Side-chain replacements in a minibinder against a DjlA domain protein

The starting design is a helical minibinder of 88 residues that rests its second helix across helices and loops of a bacterial co-chaperone DjlA N-terminal domain-containing protein. All structures and binding effects described here are predicted by computation, and none was measured in a laboratory.

Target sequence: MGLLSMFRSDKPAKKASDDVLLLHTMLLMAGADGYLDQAEVETVEAYFTQLPEFEGKAFQDIYGEAKKLVARFPNLRESVKALSGLSNEKVRKKAFVLAADLAMASGDVDENEDELLTAMQRILEIDDGTAQKVLEVLSMKYAR

Starting binder sequence: SLSDEERLEIMMAEQGRNAYREFGSGDPERLKKHIRKTFKRMAYAKGFSDETIDRVLARFDRAYDEVVAAGIADPAVGGELLYDLIRQ

The site is largely acidic. At its center, binder K37 forms salt bridges with target D110 and E113, and binder R41 with target E40 and E113. On one flank, binder F23, R30, L31 and H34 gather around Y35, in a target loop that also carries D33 and D37. On the other, binder Y44, F48 and D50 meet target R144. Each mutant is made from, and compared with, the best design so far, called the parent.

Mutant 1 combines K37N and R41E, replacing the central lysine and arginine that share target E113. The pair is predicted to be very harmful, and the binder can no longer be placed reliably. Removing one positive charge and reversing another probably leaves the helix poorly matched to the acidic surface.

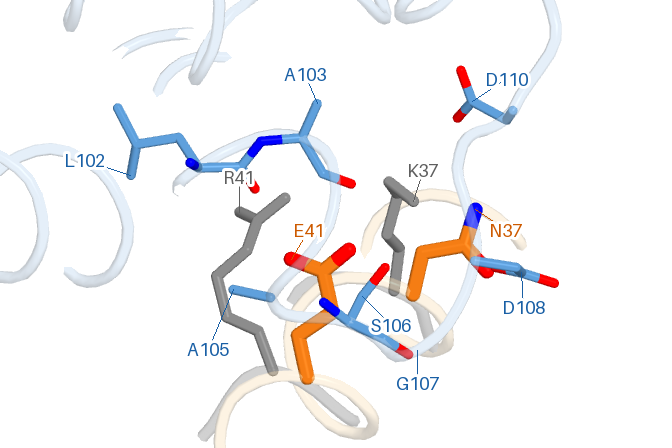
K37N and R41E overlaid on the parent's pose near target L102, S106 and D110, with old side chains gray, new ones orange and target residues blue. Throughout, dashed lines are the polar contacts of just the one model drawn; the text follows the consensus of the predictions, so the two can differ.

Mutant 2 carries F23Y, K37F and I53L. In the parent, F23 lies against target Y35 and D37, K37 pairs with D110 and E113, and I53 only grazes R144. The modelled interaction gets much weaker, with no dependable binding arrangement. Phenylalanine cannot make the lysine's salt bridges, a plausible cause, although the other replacements may contribute.

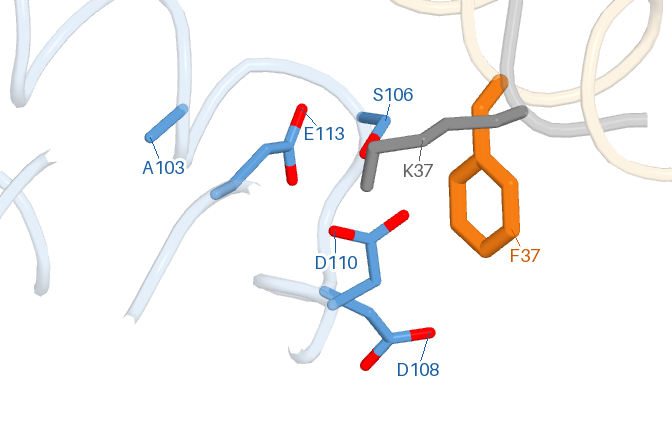
K37F beside target S106, D108, D110 and E113.

Mutant 3 introduces E22M, at a residue that brushes target D37, and L31F, at one that rests on target Y35. The combination is computed to be strongly unfavorable and yields no trustworthy complex. A bulkier ring might crowd Y35, but the parent's contacts do not settle the cause.

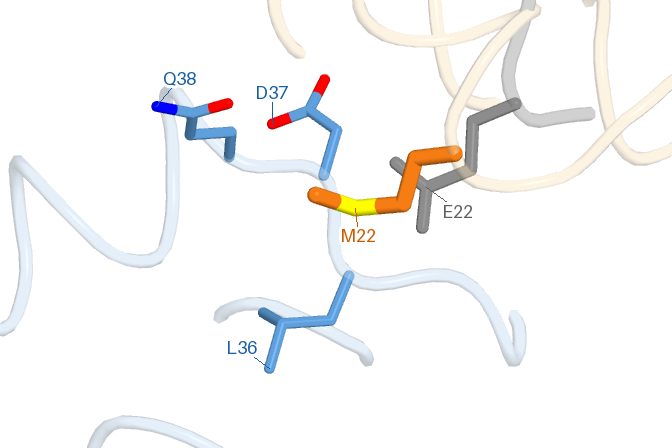
E22M near target L36, D37 and Q38.

In mutant 4, K37I replaces the lysine facing target D110 and E113, and F48N alters a loop residue whose backbone hydrogen-bonds to target R144. It scores far below the parent, and its position on the target is uncertain. A backbone bond need not depend on the side chain, so the lost charge is the likelier explanation.

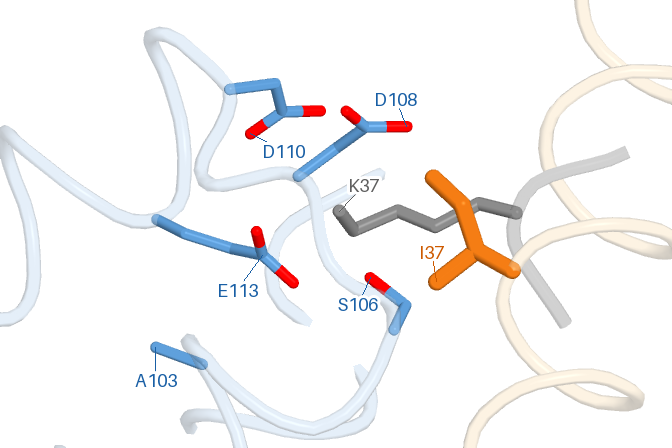
K37I with target S106, D110 and E113.

Mutant 5 pairs K37R with R41L. Both original residues touch target S106 and E113, and R41 also hydrogen-bonds to the backbone of target L102. The change is predicted to be severely damaging, leaving no well-defined docking. A positive charge at position 37 appears insufficient: either arginine fits poorly there, or leucine cannot stand in for R41, or both.

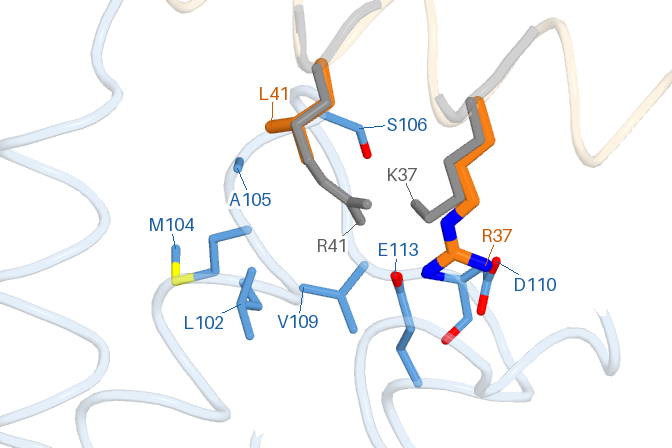
K37R and R41L overlaid on the parent's pose, with target L102, S106, D110 and E113.

Mutant 6 makes T38S and M42R. Binder T38 touches and hydrogen-bonds to target E40, while M42 has no lasting partner. The modelled interaction gets much stronger, and this mutant becomes the parent. S38 keeps the hydrogen bond with less bulk, and R42 reaches target A39. Binder H34 switches a hydrogen bond from target D37 to E40, while R41 gives up its salt bridge to E40. More room around E40 and added positive charge could each account for the gain.

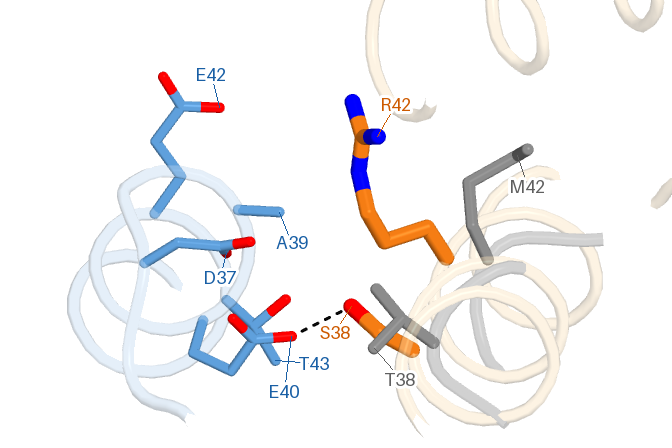
T38S and M42R facing target A39, E40 and E42.

Mutant 7 changes both flanks through F23H and Y44R. The phenylalanine sits against target Y35 and D37, and the tyrosine against S106 and R144. Together they are predicted to be helpful, and both replacements are carried forward. H23 preserves the ring's contacts and adds a hydrogen bond to D37. R44 bonds to the backbone of target A105 and lies against Y142, and binder R30 gains a hydrogen bond to Y35. The benefit plausibly comes from adding polar bonds while keeping close packing.

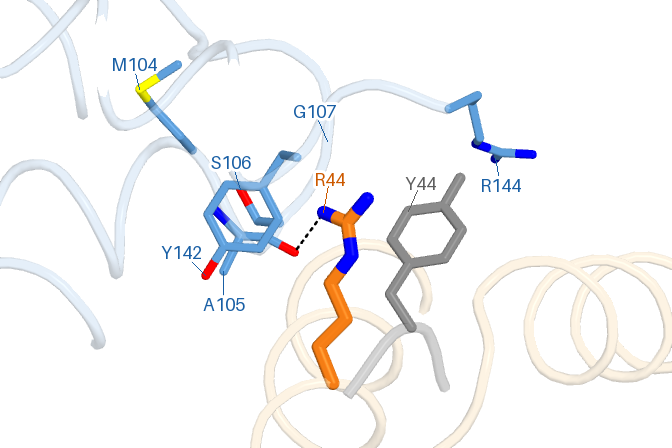
Y44R among target A105, S106, Y142 and R144.

Mutant 8 applies K37Y and R41E to the residues that bridge to target E113. It scores far below its parent. Y37 hydrogen-bonds to target S106, E113 and nearby backbone, but E41 puts a negative charge beside E113. The new bonds apparently cannot offset this repulsion and the missing salt bridges.

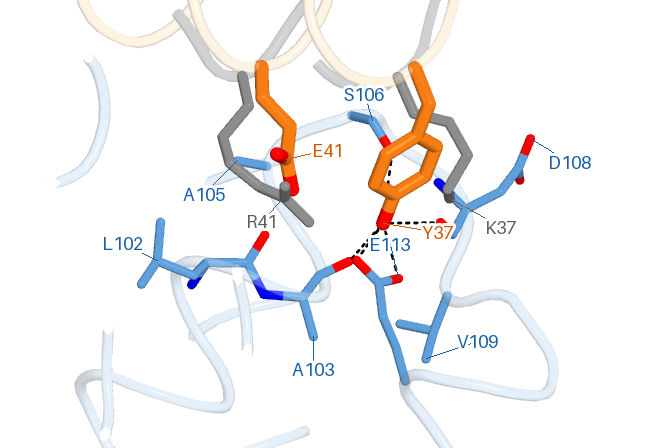
K37Y and R41E near target A103, S106, D108 and E113.

Mutant 9 contains M12L, K40H and V77E. Of the old residues only K40 engages the target, touching S106 close to the positive R144. The set is predicted to be advantageous and forms the new parent. H40 still touches S106, binder K33 gains a salt bridge to target D110, and L12 and E77 make no stable contact. A mostly neutral histidine probably relieves repulsion from R144, though indirect effects of the other replacements cannot be excluded.

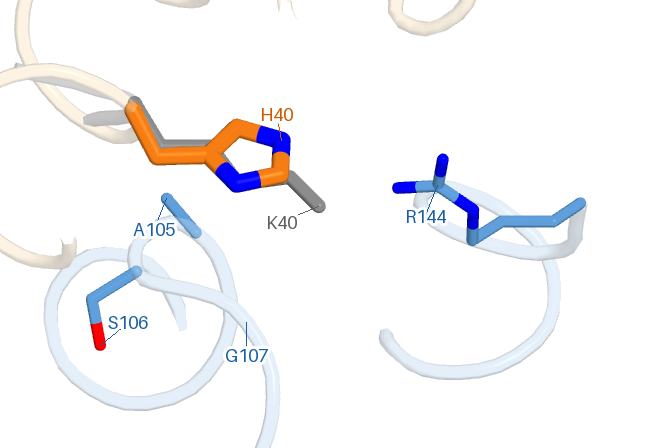
K40H beside target S106, G107 and R144.

Mutant 10 combines S38T, at the serine bonded to target E40, with A45K, at an alanine that skims target A46 and Y47. The result is computed to be highly unfavorable. T38 retains the bond and K45 lies against A46 and Y47, yet binder H23 loses target D37 and binder L31 loses Y35. Extra bulk at either position may shift the binder against that loop.

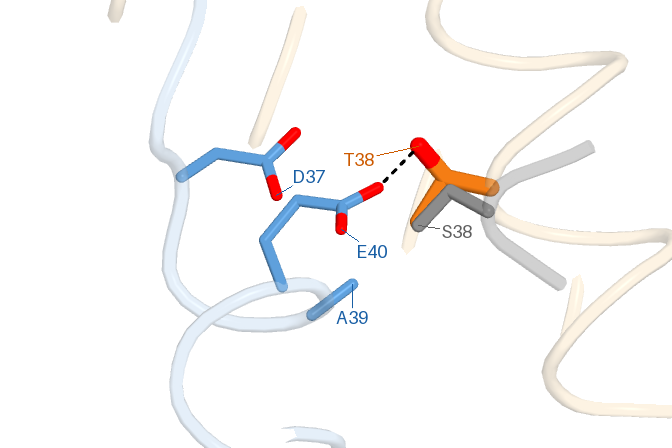
S38T with target D37, A39 and E40.

Mutant 11 brings in H23N, K33Q and H40N, at residues that contact target D37, D110 and S106, respectively. The modelled interaction gets weaker. N40 adds hydrogen bonds to the backbone of target A105 and S106, but N23 keeps only Y35, and Q33 disengages. The losses at the two aspartates seem to outweigh the additions.

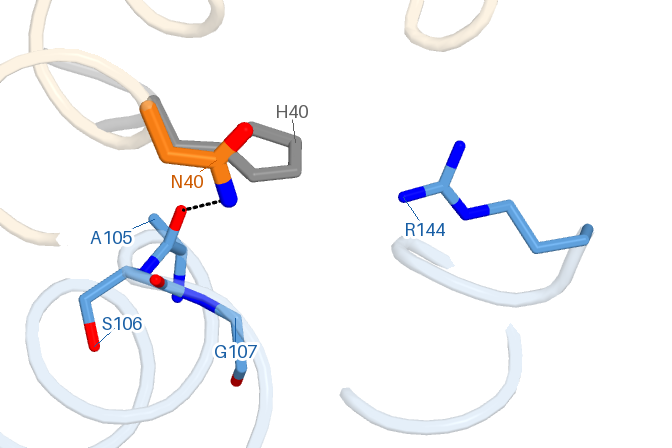
H40N next to target A105, S106 and R144.

Mutant 12 has K33Y, K37Y and R41M, all at basic residues paired with target D110 or E113. It is predicted to be very damaging, and no credible bound position emerges. The likely reason is that those neighboring acids lose their positive partners.

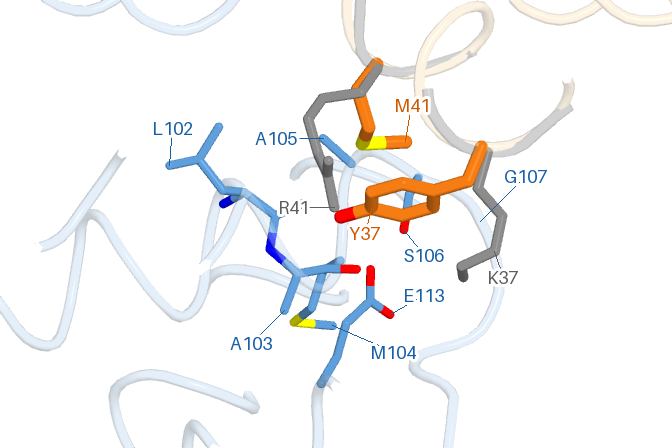
K37Y and R41M overlaid on the parent's pose, with target L102, S106 and E113.

Mutant 13 joins D27E, at a binder loop residue without a target partner, to R42M, at an arginine that in this parent forms a salt bridge with target E42. It scores below the parent. M42 touches A39 and E42 without pairing charges, and binder K33 loses D110. This suggests that R42 contributed to the gain in mutant 6, although D27E prevents a clean comparison.

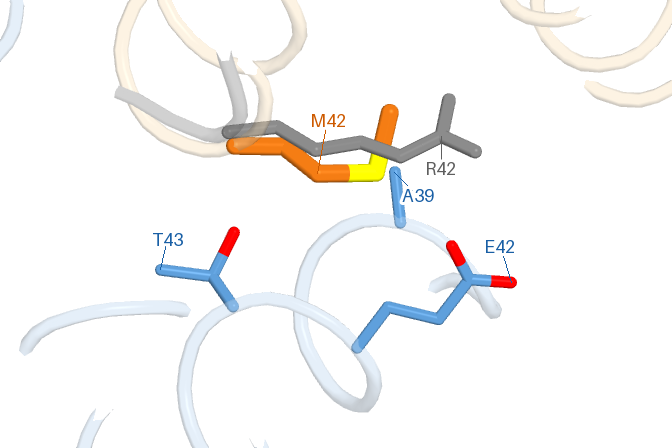
R42M opposite target A39, E42 and T43.

Mutant 14 consists of H23F, H40R and A45R. Beforehand, H23 bonds to target D37, H40 rests on S106, and A45 lies at the fringe of A46 and Y47. The modelled interaction gets far weaker. F23 packs without the hydrogen bond, neither arginine makes more than glancing contact, and binder K33 releases D110. Lost polar bonds and renewed positive charge near target R144 are both plausible causes.

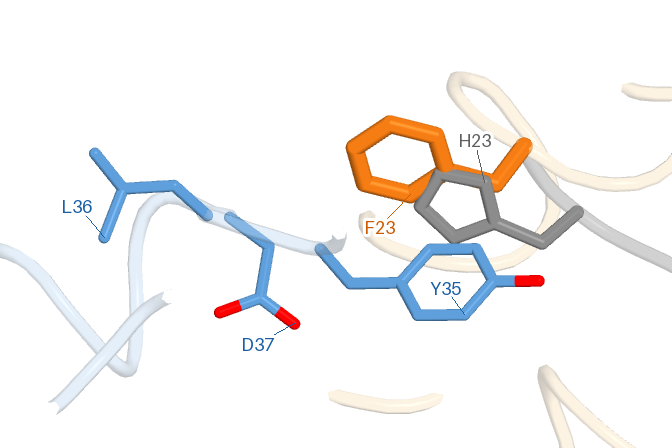
H23F against target Y35, L36 and D37.

In mutant 15, R41E and D54L replace residues that form salt bridges with target E113 and R144, respectively. The pair is predicted to be markedly harmful. E41 touches S106 but sits near the like-charged E113, and L54 finds no partner. Since K37 is still present, the lysine seems unable to compensate for these losses.

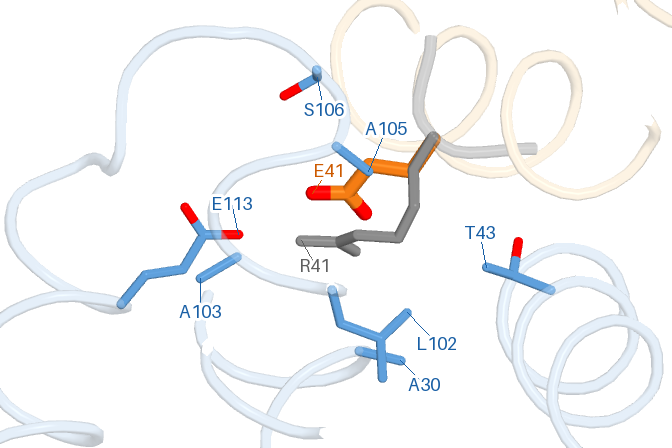
R41E among target T43, L102, S106 and E113.

Mutant 16 uses S38K and H40R, where the parent contacts target E40 and S106. It is computed to be strongly unfavorable. K38 reaches the backbone of target A30 and R40 scarcely meets S106, while binder H23 and R30 lose their hydrogen bonds to D37 and Y35. As in mutant 10, a larger residue at position 38 accompanies a disturbed loop contact, suggesting that fit matters more here than added charge.

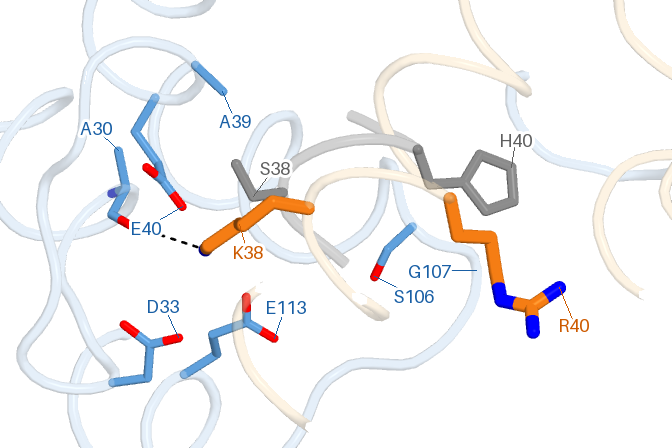
S38K and H40R near target A30, E40 and S106.

Mutant 17 carries H23K, K33H and K37S, replacing the histidine at target D37 and the lysines at target D110. It scores far below the parent. H33 hydrogen-bonds to D110, but K23 touches only Y35, and S37 only S106. Serine probably lacks the reach and charge needed at position 37, and lysine does not reproduce the histidine's bond to D37.

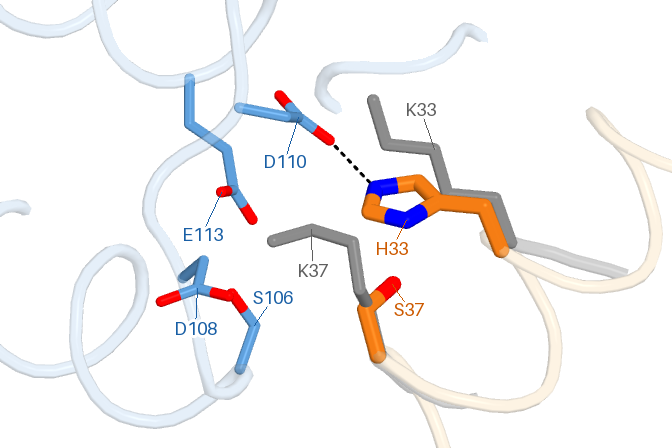
K33H and K37S with target S106, D110 and E113.

Mutant 18 makes R30L and K33N. Binder R30 hydrogen-bonds to target Y35 and the backbone of D33, and K33 pairs with D110. The changes are predicted to be tolerated, with essentially no net effect, and the parent is retained. L30 only brushes Y35, and N33 has no persistent contact. The lost bonds appear dispensable, perhaps because water competes for them at the edge of the interface.

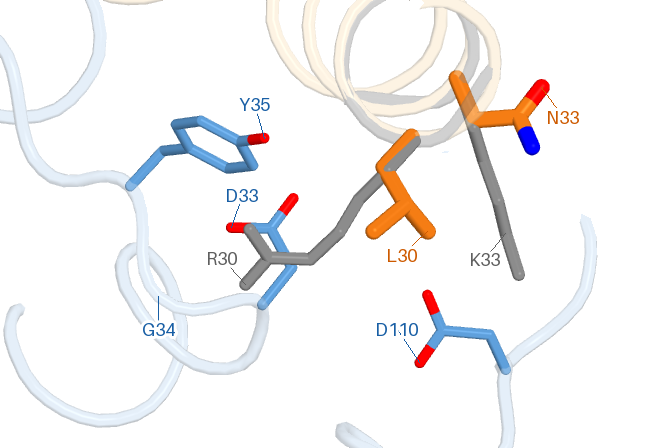
R30L and K33N near target D33, Y35 and D110.

Mutant 19 couples H23Y, at the hydrogen-bond partner of target D37, with D54E, at a salt-bridge partner of target R144. The modelled interaction gets much weaker. E54 maintains the salt bridge, whereas Y23 touches Y35 alone, and binder D50 no longer lies against R144. The lost D37 bond is a likely contributor, though the longer glutamate may also disturb the other flank.

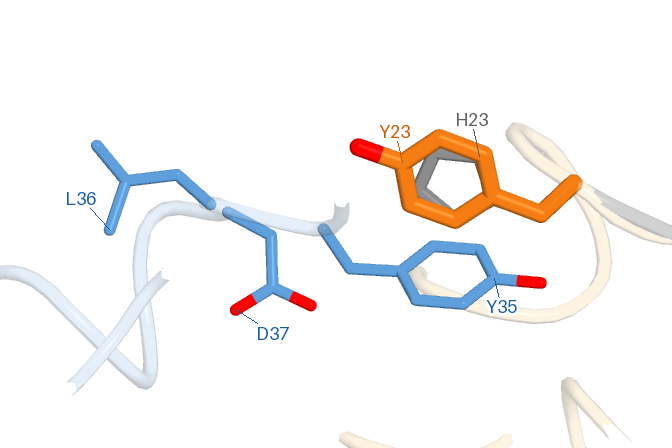
H23Y beside target Y35, L36 and D37.

The best design overall is mutant 9, which scores far above the starting design and carries M12L, F23H, T38S, K40H, M42R, Y44R and V77E. Its interface is modelled with confidence.

Final binder sequence: SLSDEERLEIMLAEQGRNAYREHGSGDPERLKKHIRKSFHRRARAKGFSDETIDRVLARFDRAYDEVVAAGIADPAEGGELLYDLIRQ

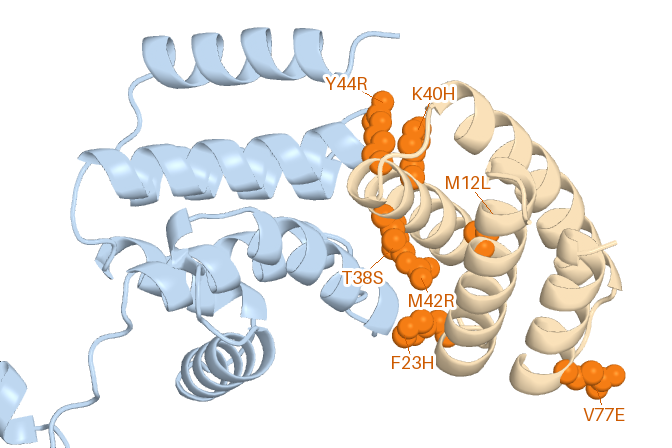
The final complex, with the target pale blue, the binder pale orange and side chains that differ from the start as orange spheres.

Every mutant changes several residues, so preferences at single positions are inferences. The predictions favor a helix with long, positive side chains aimed at particular target acids: K37 at D110 and E113, R41 at E113 and the L102 backbone, and R42 at E42. Around these they favor a small serine at binder position 38 next to target E40, a histidine at 23 that both packs against Y35 and bonds to D37, and an arginine at 44 reaching the A105 backbone and Y142. Near target R144, they favor a mostly neutral histidine at binder position 40 and retention of the aspartates at 50 and 54. Binder R30 and K33 appear more replaceable. The predictions argue against replacing binder K37 or R41, placing an acid beside target E113, enlarging binder residues 38 or 45, and adding positive charge simply because the site as a whole is acidic.